Shaping a nanobody against a Paenibacillus phage ABA sandwich domain

The target, from a Paenibacillus phage ABA sandwich domain-containing protein: MTQVQNMTDQQLNRALAVLMYNARVCGRDTDSRVVIMGDFGEYNTHPLTGGWRTAVWRATEEEAWADIPNYSGDPAASLEVQAAAIAKDVDAYLSNLFDETCDPDKPIWTSKVVGRMMTASHRERAMAAYQVLKDHTATGYA

The starting nanobody: QVQLVETGGGLVQPGGSLRLSCTASGFDFSTVHMTWYRQAPGKQRELVAVIRSRTDKANYTDSVRGRFTISRDNTKNMVYLQMNSLKPEDTAVYYCNVMFSDSWGQGTQVTVSS

Co-folded model of the target and the binder:
């Protein structure tokens, strides 16, 4: 019952691309758009697109956003954001994943809880990771 | 470094009450679920209660439901366990922890005996 559960897959994937790689739209012409991910100073790179010089330019912003990783539906992308969230705060990630996967009215700690968490869907992993990555950004710990 | 300090244990008669406190440090307390566990002599450590980070909703193992209340104070990084209607089978060392963590404090002894 978290705010992230109301996000569409597209909204979640876009938010994660922003948090992971500072994703933003770049235009070349009126009808040429690409989402740039990573540092802008040399070539923006994304693991799946290979950077600015190898980017596929799209006619619209919506089409360009469709090229970002499918964190909520692709196995490799979901594990990438899981790894990033764990690296930031594994305890927060596991707390979030428990909330996304487990019935709060069932026994608190059993092998069934661990098994359910280990078989979480790609979207469940992405939602749990998003909350860690967002909290890190929002808290701004100095 | 994660640090957990449990206090408030003691000797009480059956039917009595105790309130345990846990002071936590070395991690972002507000983002994690917190737990109480207990371990009786010769037995494995068992989960007693969980309090969730975002909603403060709690859940309990069946043997303590209705008698124990877990709560948290995110401003003080503290977790509490109010134990009422204590029974001899509640005798154990009580530990607080982050859910799924294996970083343990010293615990606090609770003994229920006439």
């Amino acid at each position: 019952m978290t705010q992230v559960q109301n996000m569409t897959d597209q909204q979640l994937n876009r938010a994660l691309a922003v948090l992971m790689y500072n994703a933003r739209v770049c235009g070349r012409d009126t009808d040429s758009r690409v989402v740039i991910m990573g540092d802008f100073g040399e070539y923006n790179t994304h693991p799946l697109t290979g950077g600015w010089r190898t980017a596929v330019w799209r006619a619209t912003e919506e089409e360009a956003w469709a090229d970002i990783p499918n964190y909520s539906g692709d196995p490799a992308a979901s594990l990438e954001v899981q790894a990033a969230a764990i690296a930031k705060d594994v305890d927060a990630y596991l707390s979030n994943l428990f909330d996304e996967t487990c019935d709060p009215d069932k026994p608190i700690w059993t092998s069934k809880v661990v098994g359910r968490m280990m078989t979480a869907s790609h979207r469940e992993r992405a939602m749990a990771a998003y909350q860690v990555l967002k909290d890190h950004t929002a808290t701004g710990y100095a | 470094q994660v640090q957990l300090v449990e206090t408030g244990g003691g000797l009480v008669q059956p039917g009595g009450s105790l309130r345990l406190s846990c002071t936590a440090s070395g991690f972002d307390f507000s983002t994690v679920h917190m737990t109480w566990y207990r371990q009786a002599p010769g037995k494995q450590r068992e989960l007693v209660a969980v309090i969730r980070s975002r909603t403060d909703k709690a859940n309990y193992t069946d043997s303590v439901r209705g008698r124990f209340t877990i709560s948290r104070d995110n401003t003080k990084n503290m977790v509490y366990l109010q134990m009422n209607s204590l029974k001899p089978e509640d005798t154990a060392v009580y530990y607080c922890n982050v859910m799924f963590s294996d970083s343990w404090g010293q615990g606090t002894q609770v003994t229920v005996s006439s």

The site combines a helical surface, including target D91, S95, F98, D99 and D135, with loops carrying P104, I108, W109 and Y141. Numbering runs sequentially along each chain, not by an antibody scheme. Every structure and binding outcome here comes from computation, not measurement. Each variant is built on and compared with the template, the best design so far. All substitutions are in the binder.

What is the expected effect of V32L, in CDR1? Result: binding is likely impaired. Leucine rests against target D91 and A92, just as valine does. The contacts do not explain the loss, though the longer side chain may fit less comfortably.

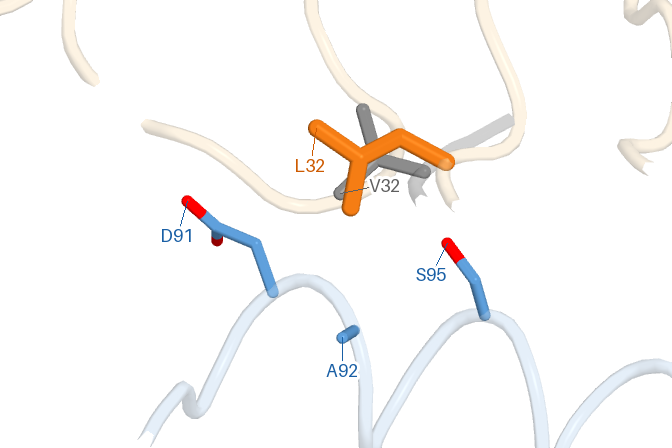
V32L beside target D91, A92 and S95, with the old side chain gray, the new one orange and target residues blue. Only one of the repeated predictions is pictured each time, with dashes for its possible hydrogen bonds; a bond that most other predictions lack is treated as absent in the text.

Would R52Y, in CDR2, be worth keeping? Result: yes, predicted binding improves. Arginine forms a salt bridge with target D99 and touches P104. Tyrosine gives up the bridge but lies against F98 and P104 and hydrogen-bonds to the P104 backbone, while binder R54 loses its packing on target Q131. A ring with a polar tip seems to suit this partly nonpolar patch. R52Y enters the template.

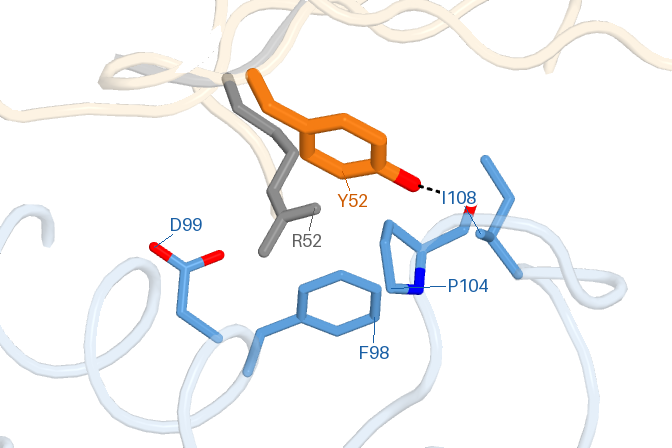
R52Y with target F98, D99, P104 and I108.

Does R54L, also in CDR2, improve recognition? Result: no, predicted recognition worsens greatly. Arginine hydrogen-bonds to target Q131, whereas leucine only grazes D99, and binder D28 now sits near the like-charged target D135. A nonpolar side chain probably serves this polar, acidic area poorly.

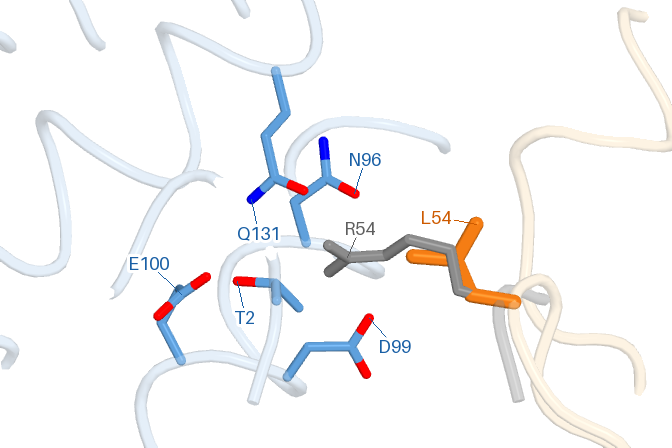
R54L with target T2, N96, D99, E100 and Q131.

Is Y52D/N59D/F100L positive, negative or null for affinity? Result: most likely strongly negative. The variant has no reliable modelled placement. In the template, Y52 and N59 in CDR2 hydrogen-bond to the target's loop backbone, and F100 in CDR3 nestles against target L94, F98 and M117. Losing aromatic rings and adding acids near an acidic surface could both hurt, but we cannot divide the blame.

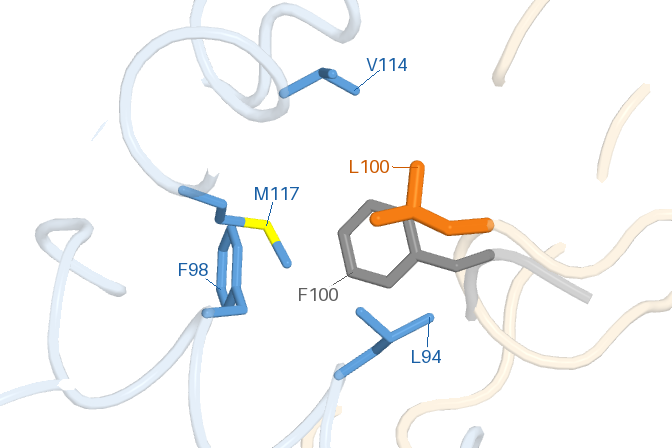
F100L with target L94, F98, V114 and M117.

Does Y52T disrupt association? Result: yes, association is predicted to weaken. Threonine merely brushes target D99, losing tyrosine's contacts with F98 and P104. Binder N59 gains contact with target I108, but the shorter reach at 52 appears to matter more.

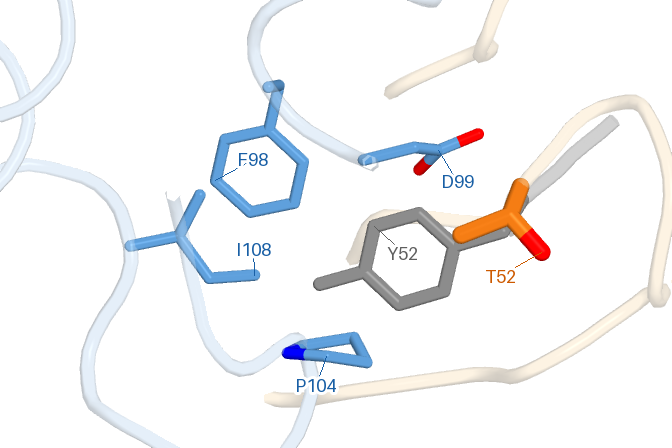
Y52T with target F98, D99, P104 and I108.

What should we expect of R54N? Result: binding is likely impaired. The hydrogen bond to target Q131 is exchanged for one to D99. The loss is smaller than with leucine, suggesting that polarity helps but cannot replace arginine's length and charge.

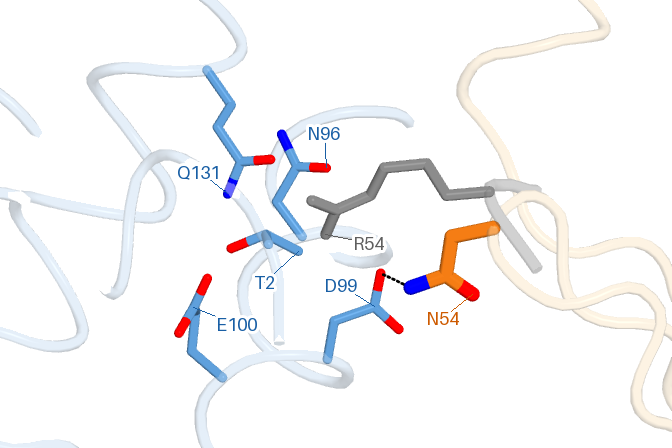
R54N with target T2, N96, D99, E100 and Q131.

Would N59D/V98L/S101R be worth adopting? Result: no, predicted binding declines. In CDR3, L98 keeps valine's contact with target D91, R101 forms a salt bridge to D91 where serine hardly reached, and M99 gains contact with target I108. However, D59 loses the hydrogen bonds to the backbone of target P104 and K106. Aspartate cannot donate as asparagine does, a plausible cost, though this substitution is not isolated.

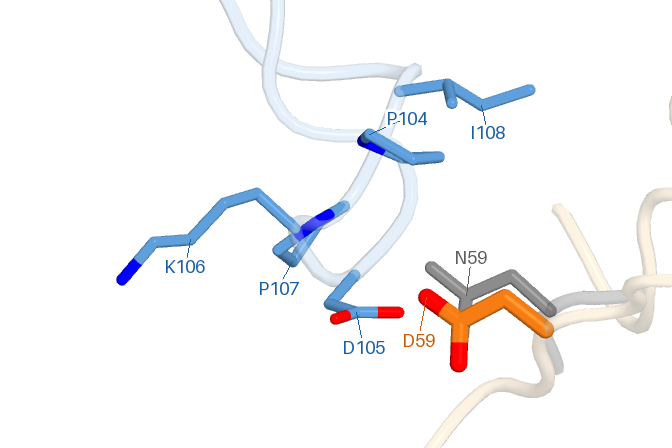
N59D with target P104, D105, K106, P107 and I108.

Does R54Q/V98H/F100S give better recognition? Result: no, predicted recognition is far worse. No dependable bound arrangement emerges. The substitutions remove the arginine that reaches target Q131, the valine against D91 and the ring among L94, F98 and M117. Any of these could contribute.

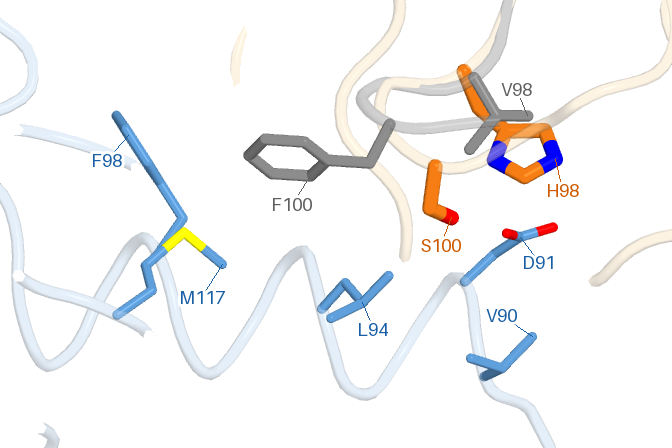
F100S and V98H, overlaid on the template's pose, with target V90, D91, L94, F98 and M117.

How does V50I, in CDR2, rate for affinity? Result: negative, most likely. Both side chains touch target I108, and binder D28 even gains contact with target Y141. The contacts offer no clear reason for the decline.

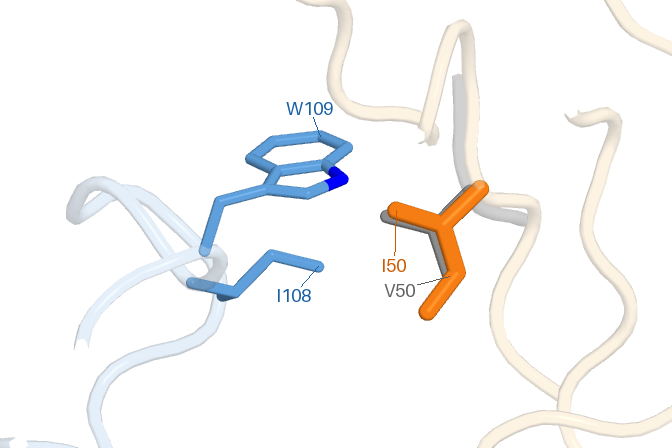
V50I with target I108 and W109.

Does H33N, in CDR1, disrupt association? Result: yes, severely, in the prediction. The variant cannot be placed with confidence. Histidine lies against target S95 and hydrogen-bonds to both S95 and D99. Asparagine is also polar, but presumably lacks the shape and reach to do the same.

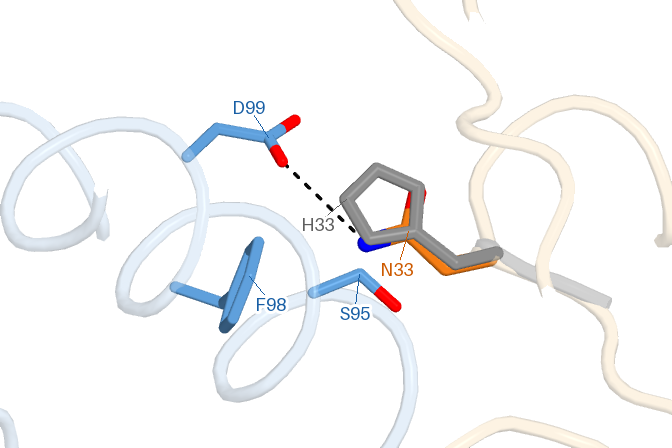
H33N with target S95, F98 and D99.

What outcome is expected for V32A? Result: binding is likely much impaired. Valine covers target D91 and A92, while with alanine the model finds no convincing complex. Since leucine also loses ground, this spot seems to call for valine's size and shape.

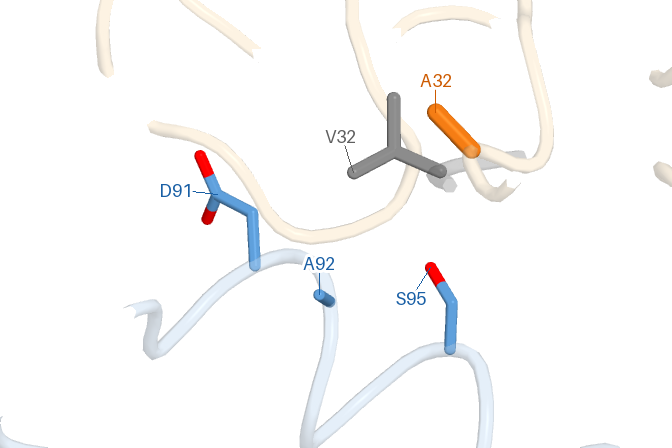
V32A with target D91, A92 and S95.

Would T31V/V98I/S101K be worth keeping? Result: yes, predicted binding improves. In CDR1, V31 only skims the target, as threonine does. I98 stays against target D91, K101 adds packing and a salt bridge to it, and binder D28 gains contact with target Y141. The new charge pair is an attractive explanation, but it is not tested alone, and R101 made a similar bridge in a variant that declined. All three substitutions join the template.

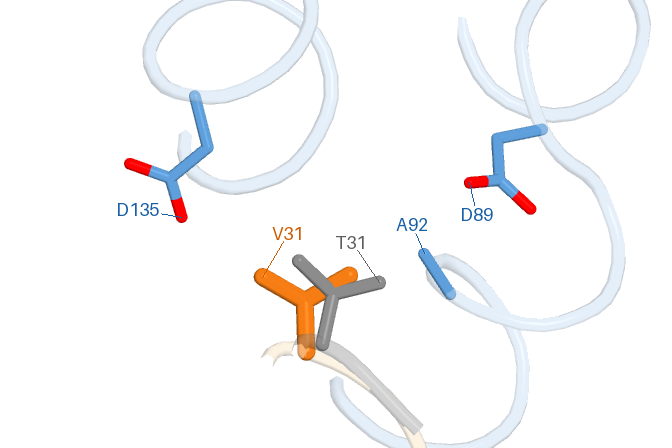
T31V with target D89, A92 and D135.

Does D28F, in CDR1, improve recognition? Result: yes, predicted recognition improves. Aspartate touches only target Y141. Phenylalanine spreads across D135, H136, T139 and Y141, and its backbone hydrogen-bonds to Y141. Binder V31 also settles against target D135, and R54 against Q131. Covering more surface while removing an acid near target acids probably explains the gain. D28F is carried forward.

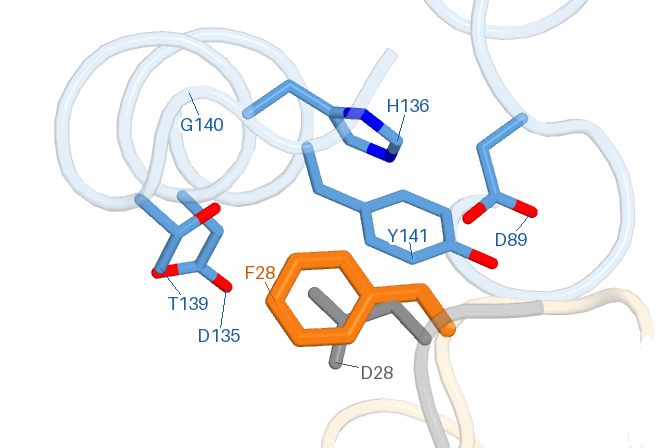
D28F with target D89, D135, H136, T139, G140 and Y141.

Is V50D positive, negative or null for affinity? Result: most likely strongly negative. Aspartate still touches target I108, but it sets a charge against a hydrocarbon side chain, where shedding water is probably costly.

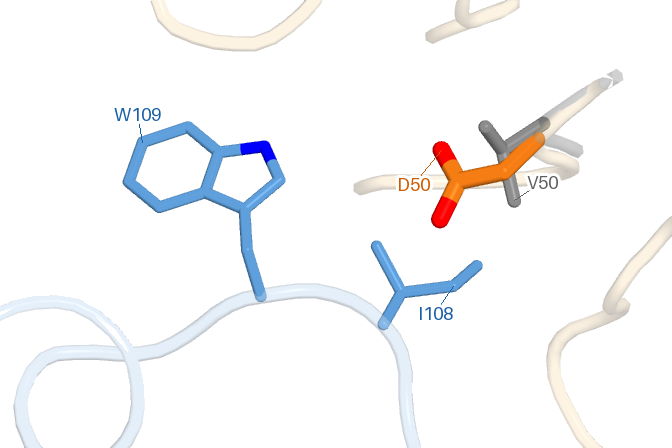
V50D with target I108 and W109.

Does R54F/M99L/K101E disrupt association? Result: yes, the predicted disruption is large. No trustworthy pose is found. In the template, R54 and K101 form salt bridges with target D135 and D91 respectively, and M99 leans on F98. Both positive charges go, and glutamate could repel D91, though the individual effects remain unresolved.

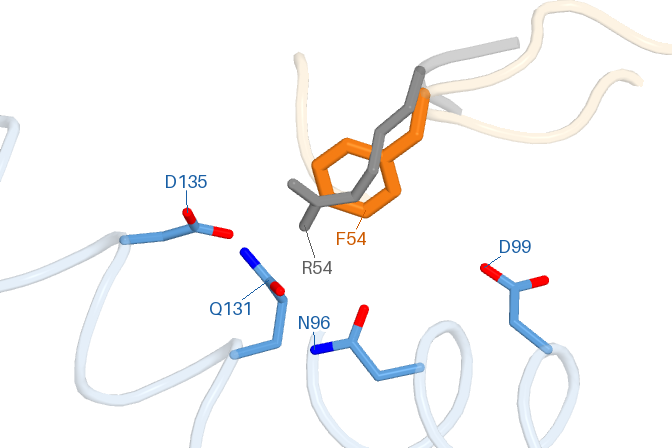
R54F, overlaid on the template's pose, with target N96, D99, Q131 and D135.

What do we expect from F27Y/H33Y/T35S, all in CDR1? Result: binding is likely much impaired. The binder shifts position. Y27 engages target D89 in place of the backbone bond to Y141. Y33 keeps hydrogen bonds to S95 and D99 and presses on F98, but loses the bond to the S95 backbone. Position 35 makes no lasting contact either way. Binder N59 and M99 gain loop contacts, yet F28 leaves target D135, H136 and T139. That trade may be the cost, but no single substitution can be blamed.

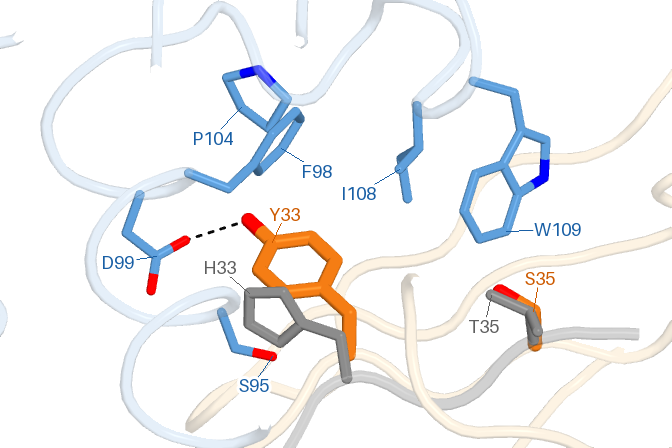
H33Y and T35S with target S95, F98, D99, P104, I108 and W109.

Would V50W be worth adopting? Result: no, predicted binding declines. Tryptophan keeps the contact with target I108, and binder M99 gains one, but N59 loses its hydrogen bond to the target K106 backbone. The bulky ring may unsettle the neighboring contacts.

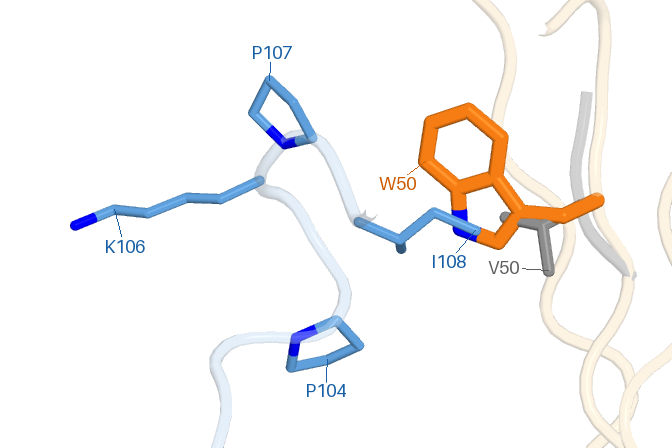
V50W with target P104, K106, P107 and I108.

The best design overall carries D28F/T31V/R52Y/V98I/S101K. It has a confidently modelled interface and is predicted to bind far better than the start.

Its sequence: QVQLVETGGGLVQPGGSLRLSCTASGFFFSVVHMTWYRQAPGKQRELVAVIYSRTDKANYTDSVRGRFTISRDNTKNMVYLQMNSLKPEDTAVYYCNIMFKDSWGQGTQVTVSS

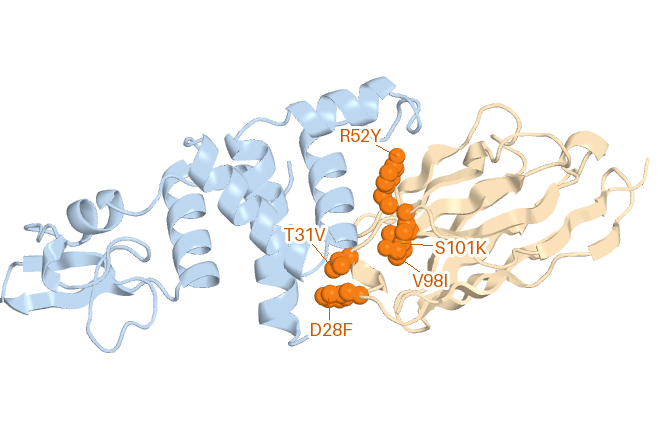
The final complex, with the target pale blue, the binder pale orange and side chains that differ from the start as orange spheres.

So what does this target want? The predictions favor aromatic side chains at binder 28, across target H136, T139 and Y141, and at 52, where tyrosine meets F98 and bonds to the P104 backbone. They favor histidine at 33 for target S95 and D99, arginine at 54 for Q131 and D135, and valine at both 32 and 50, against D91/A92 and I108 respectively.

With less certainty, since these were changed only in groups, they favor a hydrogen-bond donor at binder 59 for the target's loop backbone, nonpolar I98, M99 and F100 along the helix bearing target D91, L94 and F98, and lysine at 101 for D91. Binder framework residues Y37 and L47 also meet the target loop around W109, but are untested.

The predictions argue against resizing the valines at 32 and 50, shortening the side chains at 33, 52 or 54, and placing acids against target I108 or near its acidic residues.